The target is a bacterial Rrf2 family transcriptional regulator.

Target sequence: MFRLSKQADYAIQLLHRLSSLDKNKALSLRTFSDESNISFLFLQRIARELKQAKMIESKQGVQGGYFLIKKYADISLMDVIKAIDKPVFAPCVIDEKTCKLIHTCTTKAGIERVQKKMIALLKATPIAGLTS

Starting antibody Fv, with heavy chain (HC) and light chain (LC) each numbered sequentially: VH: DVQLQESGPSLVKPSQTLSLTCSVTGDSVTRNEWSWIRKFPGNRLEYMGYVNRKGKTEYNPSLKSRISITRDTSKNQYYLDLNSVTTEDTATYYCANAYLDYWGQGTLVTVSA VL: DIVLTQSPATLSVTPGNSVSLSCRASQSVGKRLHWYQQKSHESPRLLIKYAYVLDSGIPSRFRGRGRGTRFRLSINSVETEDFGMYFCQQDNKLPETFGGGTKLEIK

Predicted complex (target, then binder):
């Protein structure tokens, strides 16, 4: 069964909360930590990864914090998983030369087709549909 | 795809109320935030205000006493009312979403006796 | 109100050359500075959001940079379709404000 990591789940919750902000506002991670009971340290790491993936940006100062720079409706489940978990959807791939010599050549193409379909599904799944 | 279309009079007399309609297709008027912008002769753009998802409004202070932005969820439209217009309100009026990445085509409103 | 000052007011360029447009804010807007293009008889078109993020469908010859009070829009190898008005806009503090624009015209 497919399961989101704890960090990916928290990232989705943070992005959802950011989507509810008035357009010129920012949310401090301390405030969201208090609201959600998610560890402040976890949220700092999650925010760093989401910022590196260009989904959020920071605002400095007394009213500082984070805000969305990618439209919430355009954020896919794949976007989050890629940013947070750095996914290993590829099977454990032994060197292609070694795979040929051992006997996995007959199933590799099929497994890759399934993996591509899974990735396509995740790219086509907006997180907005998960967080209503 | 979101599409926005302004409609309303092209000529308004001084002291009257300028009333414009923005028709929204491809999105619900209650799911997003919507704004009005105008462009004066000479290419000066002015942000007039917006209405948020909950129906609350925020207006440019320069217009606060004269402006009203409202919504009609059954028609999927939102509106601009600008009271007590003068010739200085002559401009092209645009509806747009609050993030200004979807714009209507604009409608020129001339205020003239 | 935050005043955005764009310079130059007019910029003449031969197609194929590169240009850079400036926007200065009267107080810091962080990265909440956006760039729009408006051609004759058209609505404004978002080019760059949050100082550096290209909007969907915008050619890669457009680049934004800056933060705080100083921002630039660069166009590498200007094409004939790029001529028109360019506006910066901030939404860091209400009311949102626009710059006075830079007209990009053929030399």
């Amino acid at each position: 069964m497919f399961r989101l990591s704890k960090q990916a789940d928290y990232a989705i919750q943070l992005l959802h909360r950011l989507s509810s902000l008035d357009k010129n506002k920012a949310l401090s991670l301390r405030t969201f930590s208090d609201e959600s009971n998610i560890s402040f340290l976890f949220l700092q790491r999650i925010a760093r990864e989401l910022k590196q993936a260009k989904m959020i940006e920071s605002k400095q100062g007394v009213q500082g914090g984070y805000f969305l720079i990618k439209k919430y409706a355009d954020i896919s489940l794949m976007d989050v998983i890629k940013a947070i978990d750095k996914p290993v959807f590829a099977p454990c791939v032994i060197d292609e030369k070694t795979c040929k010599l051992i006997h996995t050549c007959t199933t590799k193409a099929g497994i890759e087709r399934v993996q591509k379909k899974m990735i396509a599904l995740l790219k086509a799944t907006p997180i907005a549909g998960l967080t209503s | 795809d979101v599409q926005l279309q302004e409609s309303g009079p092209s000529l308004v007399k001084p002291s009257q109320t300028l009333s414009l309609t923005c028709s929204v297709t491809g999105d619900s008027v209650t799911r997003n935030e919507w704004s009005w912008i105008r462009k004066f002769p000479g290419n000066r753009l002015e942000y007039m205000g917006y209405v948020n998802r909950k129906g609350k409004t925020e207006y440019n202070p320069s217009l606060k006493s004269r402006i009203s932005i409202t919504r009609d969820t059954s028609k999927n439209q939102y509106y601009l009312d600008l009271n007590s217009v003068t010739t200085e309100d002559t401009a092209t009026y645009y509806c747009a979403n609050a993030y200004l990445d979807y714009w209507g085509q604009g409608t020129l409103v001339t205020v003239s006796a | 109100d935050i005043v955005l000052t764009q310079s130059p007011a007019t910029l003449s360029v031969t197609p194929g050359n590169s240009v850079s447009l400036s926007c200065r804010a009267s107080q810091s807007v962080g990265k909440r500075l956006h760039w729009y293009q408006q051609k004759s008889h058209e609505s404004p078109r978002l080019l760059i959001k949050y100082a550096y993020v290209l909007d969907s469908g915008i050619p890669s010859r457009f680049r934004g940079r800056g933060r705080g009070t100083r921002f630039r829009l660069s166009i590498n190898s200007v094409e004939t379709e790029d001529f028109g008005m360019y506006f910066c806009q901030q939404d860091n503090k209400l009311p949102e404000t626009f710059g006075g624009g830079t007209k990009l015209e053929i030399k």

Every structure and binding change here comes from computation, and none has been measured in the lab.

## Step 1: HC 99 and LC 92

We begin by changing HC tyrosine 99 to glutamine and LC asparagine 92 to leucine. Tyr99, in CDR-H3, has no consistent contact with the target, while Asn92, in CDR-L3, just grazes target Asn24 and Lys59.

The pair is predicted to diminish binding sharply, leaving no reliable bound structure. Such faint contacts do not explain the loss, and we keep the starting design.

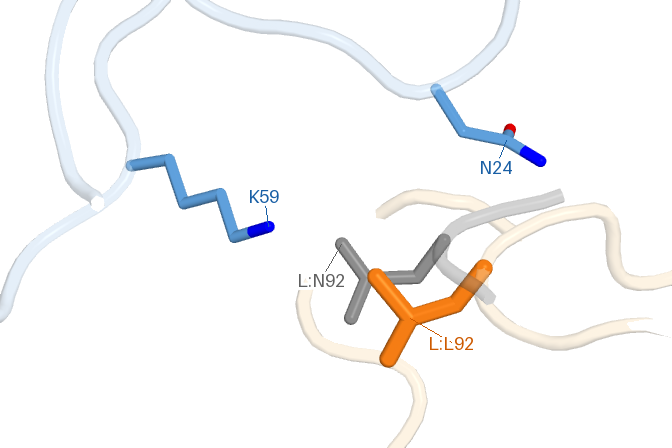
LC asparagine 92 to leucine near target Asn24 and Lys59, with the old side chain gray, the new one orange and the target blue. Each close-up shows one of several predicted models, with close polar atoms joined by dashes; the text follows the consensus of the predictions, so the two can differ.

## Step 2: LC 52 and 53

In CDR-L2, we take LC tyrosine 52 to tryptophan and LC valine 53 to alanine. Tyr52 rests against target Lys54 and hydrogen-bonds to target Glu57; Val53 only brushes target Ile69.

These mutations are predicted to diminish binding greatly, and the complex becomes uncertain. Losing the hydroxyl that can bond to Glu57 may matter, though we cannot separate the two changes.

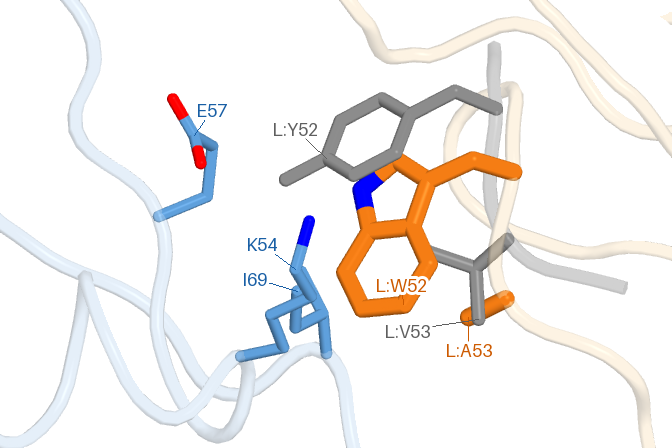
LC tyrosine 52 to tryptophan and valine 53 to alanine, with target Lys54, Glu57 and Ile69.

## Step 3: LC 49 and 93

Next come LC lysine 49 to phenylalanine, in the framework, and LC lysine 93 to tyrosine, in CDR-L3. The lysines lightly touch target Ile69 and Asn24, respectively.

Predicted binding diminishes steeply, with no dependable placement of the antibody. Two rings may fit poorly where flexible, charged chains sat, but the contacts offer little explanation.

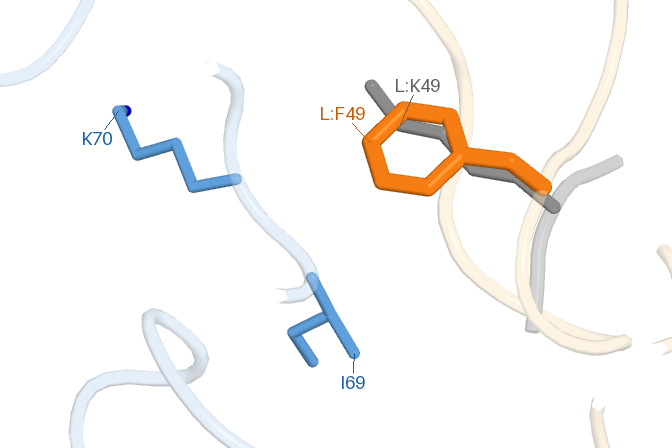
LC lysine 49 to phenylalanine, with target Ile69 and Lys70.

## Step 4: HC 53 and LC 52

Now we combine HC arginine 53 to proline with LC tyrosine 52 to serine. Arg53, in CDR-H2, hydrogen-bonds to the backbone of target Ser19, and Tyr52 meets target Lys54 and Glu57.

The combination is predicted to diminish binding severely, and no trustworthy complex emerges. Proline cannot donate a hydrogen bond and serine has far less reach than tyrosine, so either could be responsible.

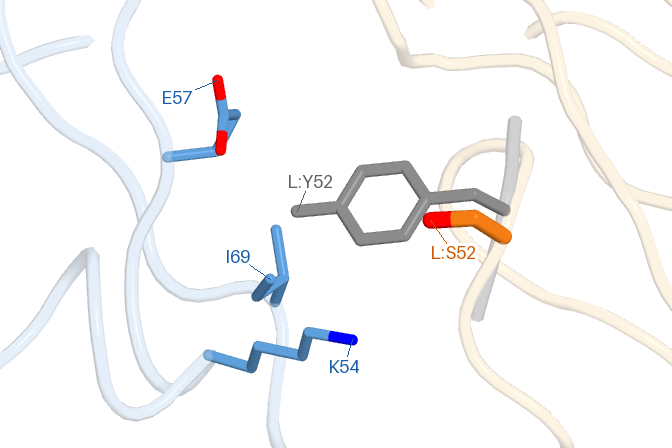
LC tyrosine 52 to serine, with target Lys54, Glu57 and Ile69.

## Step 5: LC 53 and 92

Here the mutations are LC valine 53 to tryptophan and LC asparagine 92 to glutamine. Val53 skims target Ile69, and Asn92 skims target Asn24 and Lys59.

Together they are predicted to diminish binding greatly, leaving the binding mode unresolved. Both side chains grow, so crowding is possible. The starting design remains the running best.

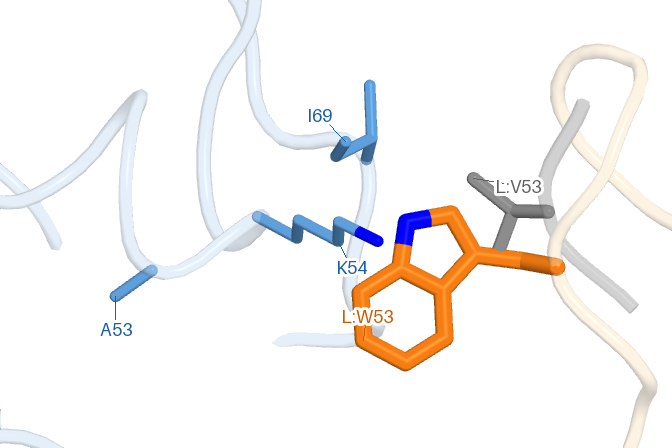
LC valine 53 to tryptophan, with target Ala53, Lys54 and Ile69.

## Step 6: LC 32

We now try LC arginine 32 to serine. This CDR-L1 arginine lies against target Asn24, in a loop, and Phe67, on a strand.

This one mutation is predicted to diminish binding drastically, and the antibody has no convincing position. Arginine's long chain and flat tip probably span a gap that serine cannot fill.

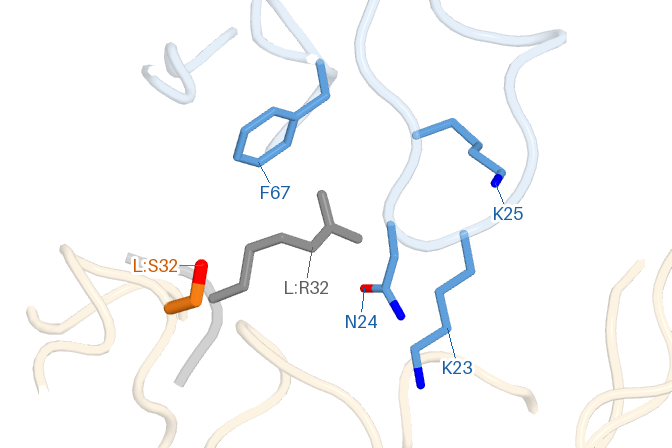
LC arginine 32 to serine, with target Lys23, Asn24, Lys25 and Phe67.

## Step 7: LC 92

Our next mutation is LC asparagine 92 to aspartate, at the residue that grazes target Asn24 and Lys59.

It is predicted to boost binding, and this design becomes the running best. Asp92 forms a salt bridge with target Lys59. Since aspartate has nearly the shape of asparagine, the added negative charge is the likely source of the gain.

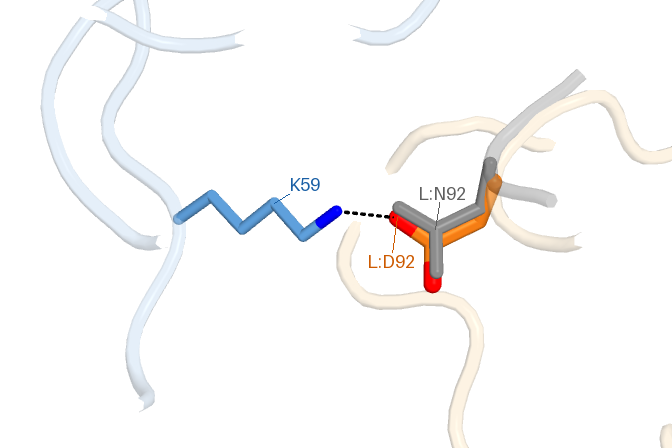
LC asparagine 92 to aspartate, with target Lys59.

## Step 8: LC 32 and 50

On that design, we change LC arginine 32 to lysine and LC tyrosine 50 to histidine. Arg32 contacts target Asn24 and Phe67, while Tyr50, in CDR-L2, covers target Phe67 and Ile69.

The pair is predicted to diminish binding sharply, with no credible complex, so we drop it. Both replacements offer less surface to this hydrophobic patch, which may explain the loss.

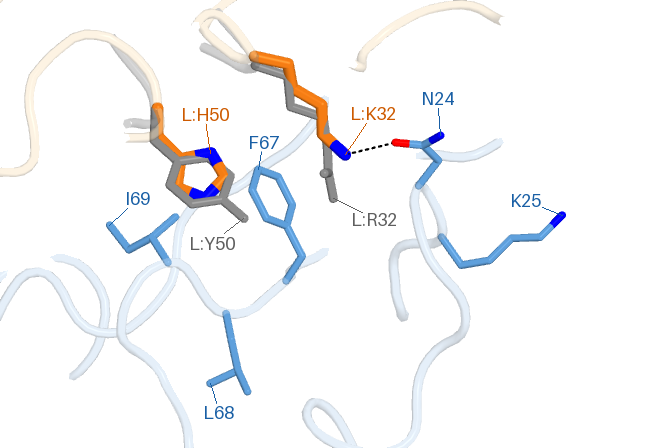
LC arginine 32 to lysine and tyrosine 50 to histidine, with target Asn24, Lys25, Phe67, Leu68 and Ile69.

## Step 9: LC 91

Back in CDR-L3, we take LC aspartate 91 to glycine. Asp91 makes only glancing contact with target Lys23 and Asn24.

Removing the side chain is predicted to boost binding, and we carry it forward. Gly91 is just as marginal a contact, but LC Arg32 gains a hydrogen bond to the backbone of target Asn24. It also comes near the like charge of target Lys59, and HC Ala98 loses its backbone hydrogen bond to target Lys23. Glycine may give its neighbors room to settle.

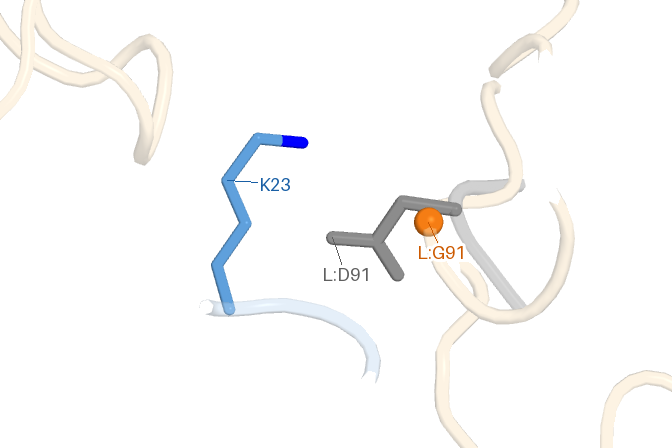
LC aspartate 91 to glycine, with target Lys23.

## Step 10: LC 30 and 31

In CDR-L1, we pair LC glycine 30 to aspartate with LC lysine 31 to tyrosine. Gly30 has no lasting target contact, whereas Lys31 lies against target Glu57 and forms a salt bridge with it.

The two are predicted to boost binding, and both join the running best. Asp30 sits against target Lys59 and hydrogen-bonds to the backbone of target Gln60. Tyr31 stays against Glu57, without the salt bridge. LC Arg67, in the framework, now touches Gln60 and bonds to the backbone of target Ser58, and HC Arg53 regains its bond to target Ser19.

Meanwhile, LC Arg32 loses a hydrogen bond to the backbone of target Lys23, and LC Tyr52 leaves target Lys54. Broader contact from Glu57 to Gln60 probably outweighs these losses, though neither mutation can take the credit alone.

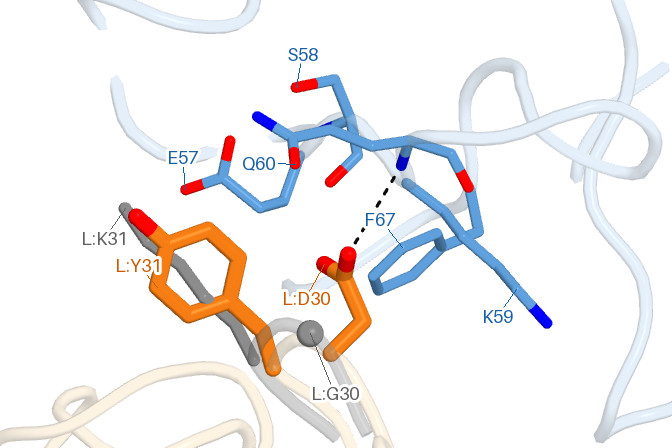
LC glycine 30 to aspartate and lysine 31 to tyrosine, with target Glu57, Ser58, Lys59, Gln60 and Phe67.

## Step 11: LC 32

This step tests LC arginine 32 to lysine by itself. Arg32 now hydrogen-bonds to the backbone of target Asn24 and Lys25, lies against Asn24 and Phe67, and sits near Lys59.

Lysine is predicted to diminish binding, so arginine stays. Lys32 keeps only the Phe67 contact. Positive charge alone seems insufficient: arginine's forked tip can donate hydrogen bonds across a wider span.

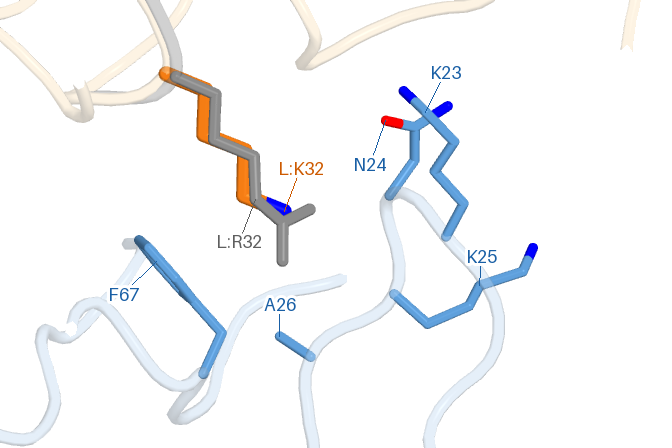
LC arginine 32 to lysine, with target Lys23, Asn24, Lys25, Ala26 and Phe67.

## Step 12: LC 92

We turn to LC aspartate 92 to glutamine, replacing the residue that salt-bridges to target Lys59.

Predicted binding diminishes greatly, no reliable complex remains, and we keep Asp92. Glutamine removes the charge and adds length. Since neutral asparagine allowed a bound structure earlier, size may matter here as well as charge.

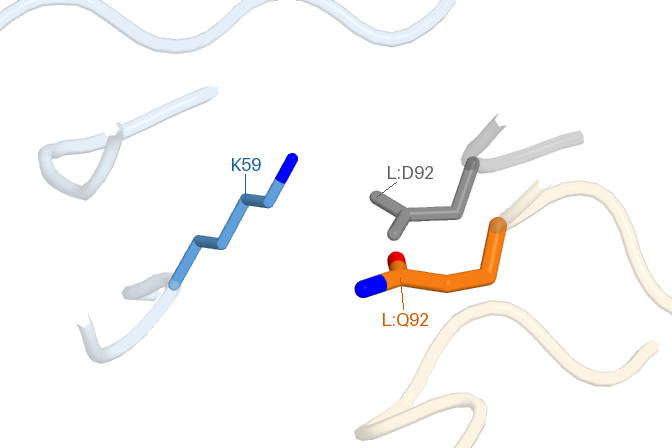
LC aspartate 92 to glutamine, with target Lys59.

## Step 13: HC 50 and LC 52

Now we make HC tyrosine 50 to arginine and LC tyrosine 52 to aspartate. The HC tyrosine, in CDR-H2, leans on target Lys23, and the LC tyrosine hydrogen-bonds to target Glu57.

These mutations are predicted to diminish binding severely, leaving the complex in doubt, and neither is kept. Each could put like charges together, arginine by Lys23 and aspartate by Glu57.

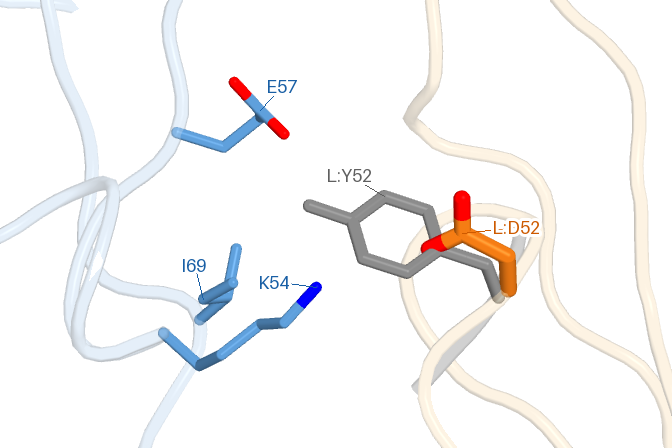
LC tyrosine 52 to aspartate, overlaid on the earlier design's pose, with target Lys54, Glu57 and Ile69.

## Step 14: HC 102 and LC 96

Next are HC tyrosine 102 to tryptophan, in CDR-H3, and LC glutamate 96 to aspartate, in CDR-L3. Tyr102 hydrogen-bonds to target Lys71, and Glu96 forms a salt bridge with target Lys23.

The pair is predicted to boost binding, giving a new running best. Trp102 now lies against Lys71, as does HC Asp101, and the shorter Asp96 keeps its salt bridge. HC Lys56 also gains a salt bridge with target Asp22. A snugger fit around both target lysines is plausible, but we cannot apportion the gain.

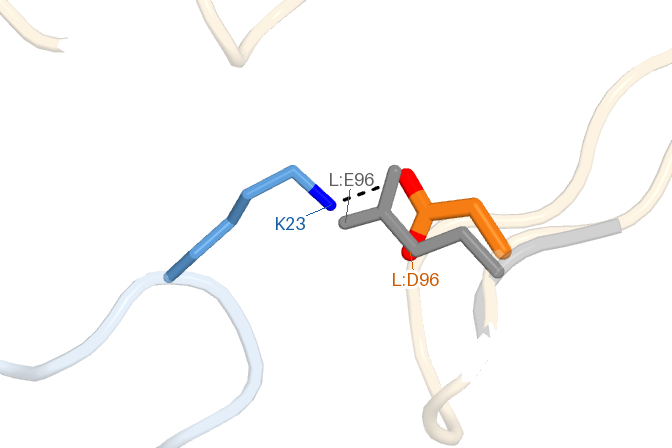
LC glutamate 96 to aspartate, with target Lys23.

## Step 15: LC 32

We try LC arginine 32 to histidine. Arg32 still bonds to the backbone of target Asn24 and Lys25, touches Asn24 and Phe67, and lies near Lys59.

Histidine is predicted to diminish binding and is set aside. It retains only the Phe67 contact, probably because it is too short to reach the loop backbone. HC Lys56 also loses its bridge to target Asp22, and LC Asp30 its bond to target Gln60. LC Lys93 moves away from the like charge of Lys59, apparently without making up for this.

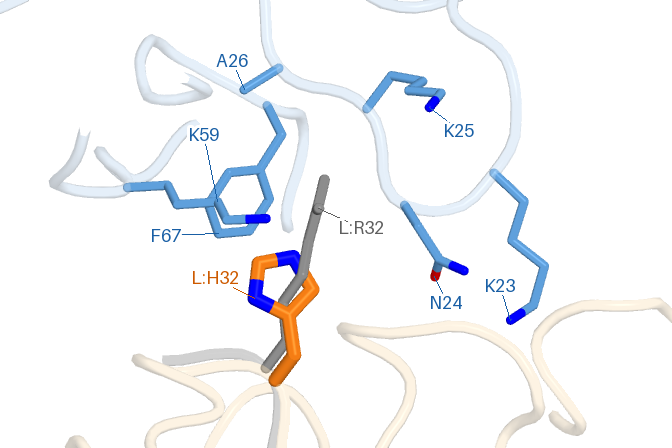
LC arginine 32 to histidine, with target Lys23, Asn24, Lys25, Ala26, Lys59 and Phe67.

## Step 16: HC 99

Here we change HC tyrosine 99 to leucine. In the running best, Tyr99 rests against target Lys23.

Binding is predicted to stay about level, and we keep tyrosine. Leu99 also rests against Lys23, suggesting that a nonpolar side chain can stand in for the ring, although the salt bridge from HC Lys56 to target Asp22 disappears.

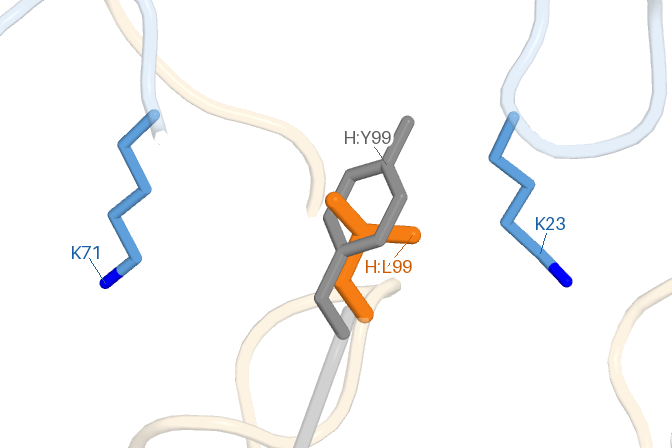
HC tyrosine 99 to leucine, with target Lys23 and Lys71.

## What the predictions favor

The best design comes from step 14. It carries LC Asp30, Tyr31, Gly91, Asp92 and Asp96, plus HC Trp102, and is predicted to bind far better than the start, with a confidently modelled interface.

Final sequences: VH: DVQLQESGPSLVKPSQTLSLTCSVTGDSVTRNEWSWIRKFPGNRLEYMGYVNRKGKTEYNPSLKSRISITRDTSKNQYYLDLNSVTTEDTATYYCANAYLDWWGQGTLVTVSA VL: DIVLTQSPATLSVTPGNSVSLSCRASQSVDYRLHWYQQKSHESPRLLIKYAYVLDSGIPSRFRGRGRGTRFRLSINSVETEDFGMYFCQQGDKLPDTFGGGTKLEIK

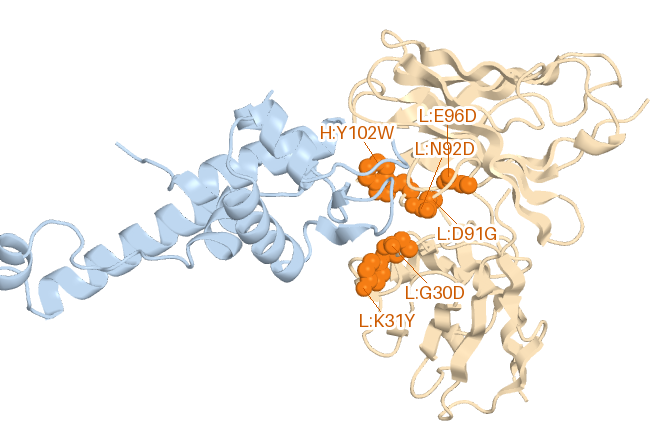
The whole final complex, with the target pale blue, the antibody pale orange and side chains that differ from the start as orange spheres.

The predictions favor meeting this target's lysines with acidic side chains: LC Asp92 at Lys59, LC Asp96 at Lys23 and HC Asp101 at Lys71. The best design also lines their stems with HC Tyr50 and Tyr99 at Lys23, where leucine can replace Tyr99, and HC Trp102 at Lys71.

They favor arginine at LC 32, reaching both target Phe67 and the backbone of Asn24 and Lys25, and glycine over aspartate at LC 91. With less certainty, because these were only changed in pairs, they favor LC Asp30 by target Lys59 and Gln60, LC Tyr31 and Tyr52 at target Glu57, and LC Tyr50 over target Phe67 and Ile69.

What they disfavor most clearly is serine, lysine or histidine at LC 32, and glutamine at LC 92. Bulkier residues at lightly touching positions, and charges that match their target neighbors, also look risky, though that evidence comes mostly from paired mutations.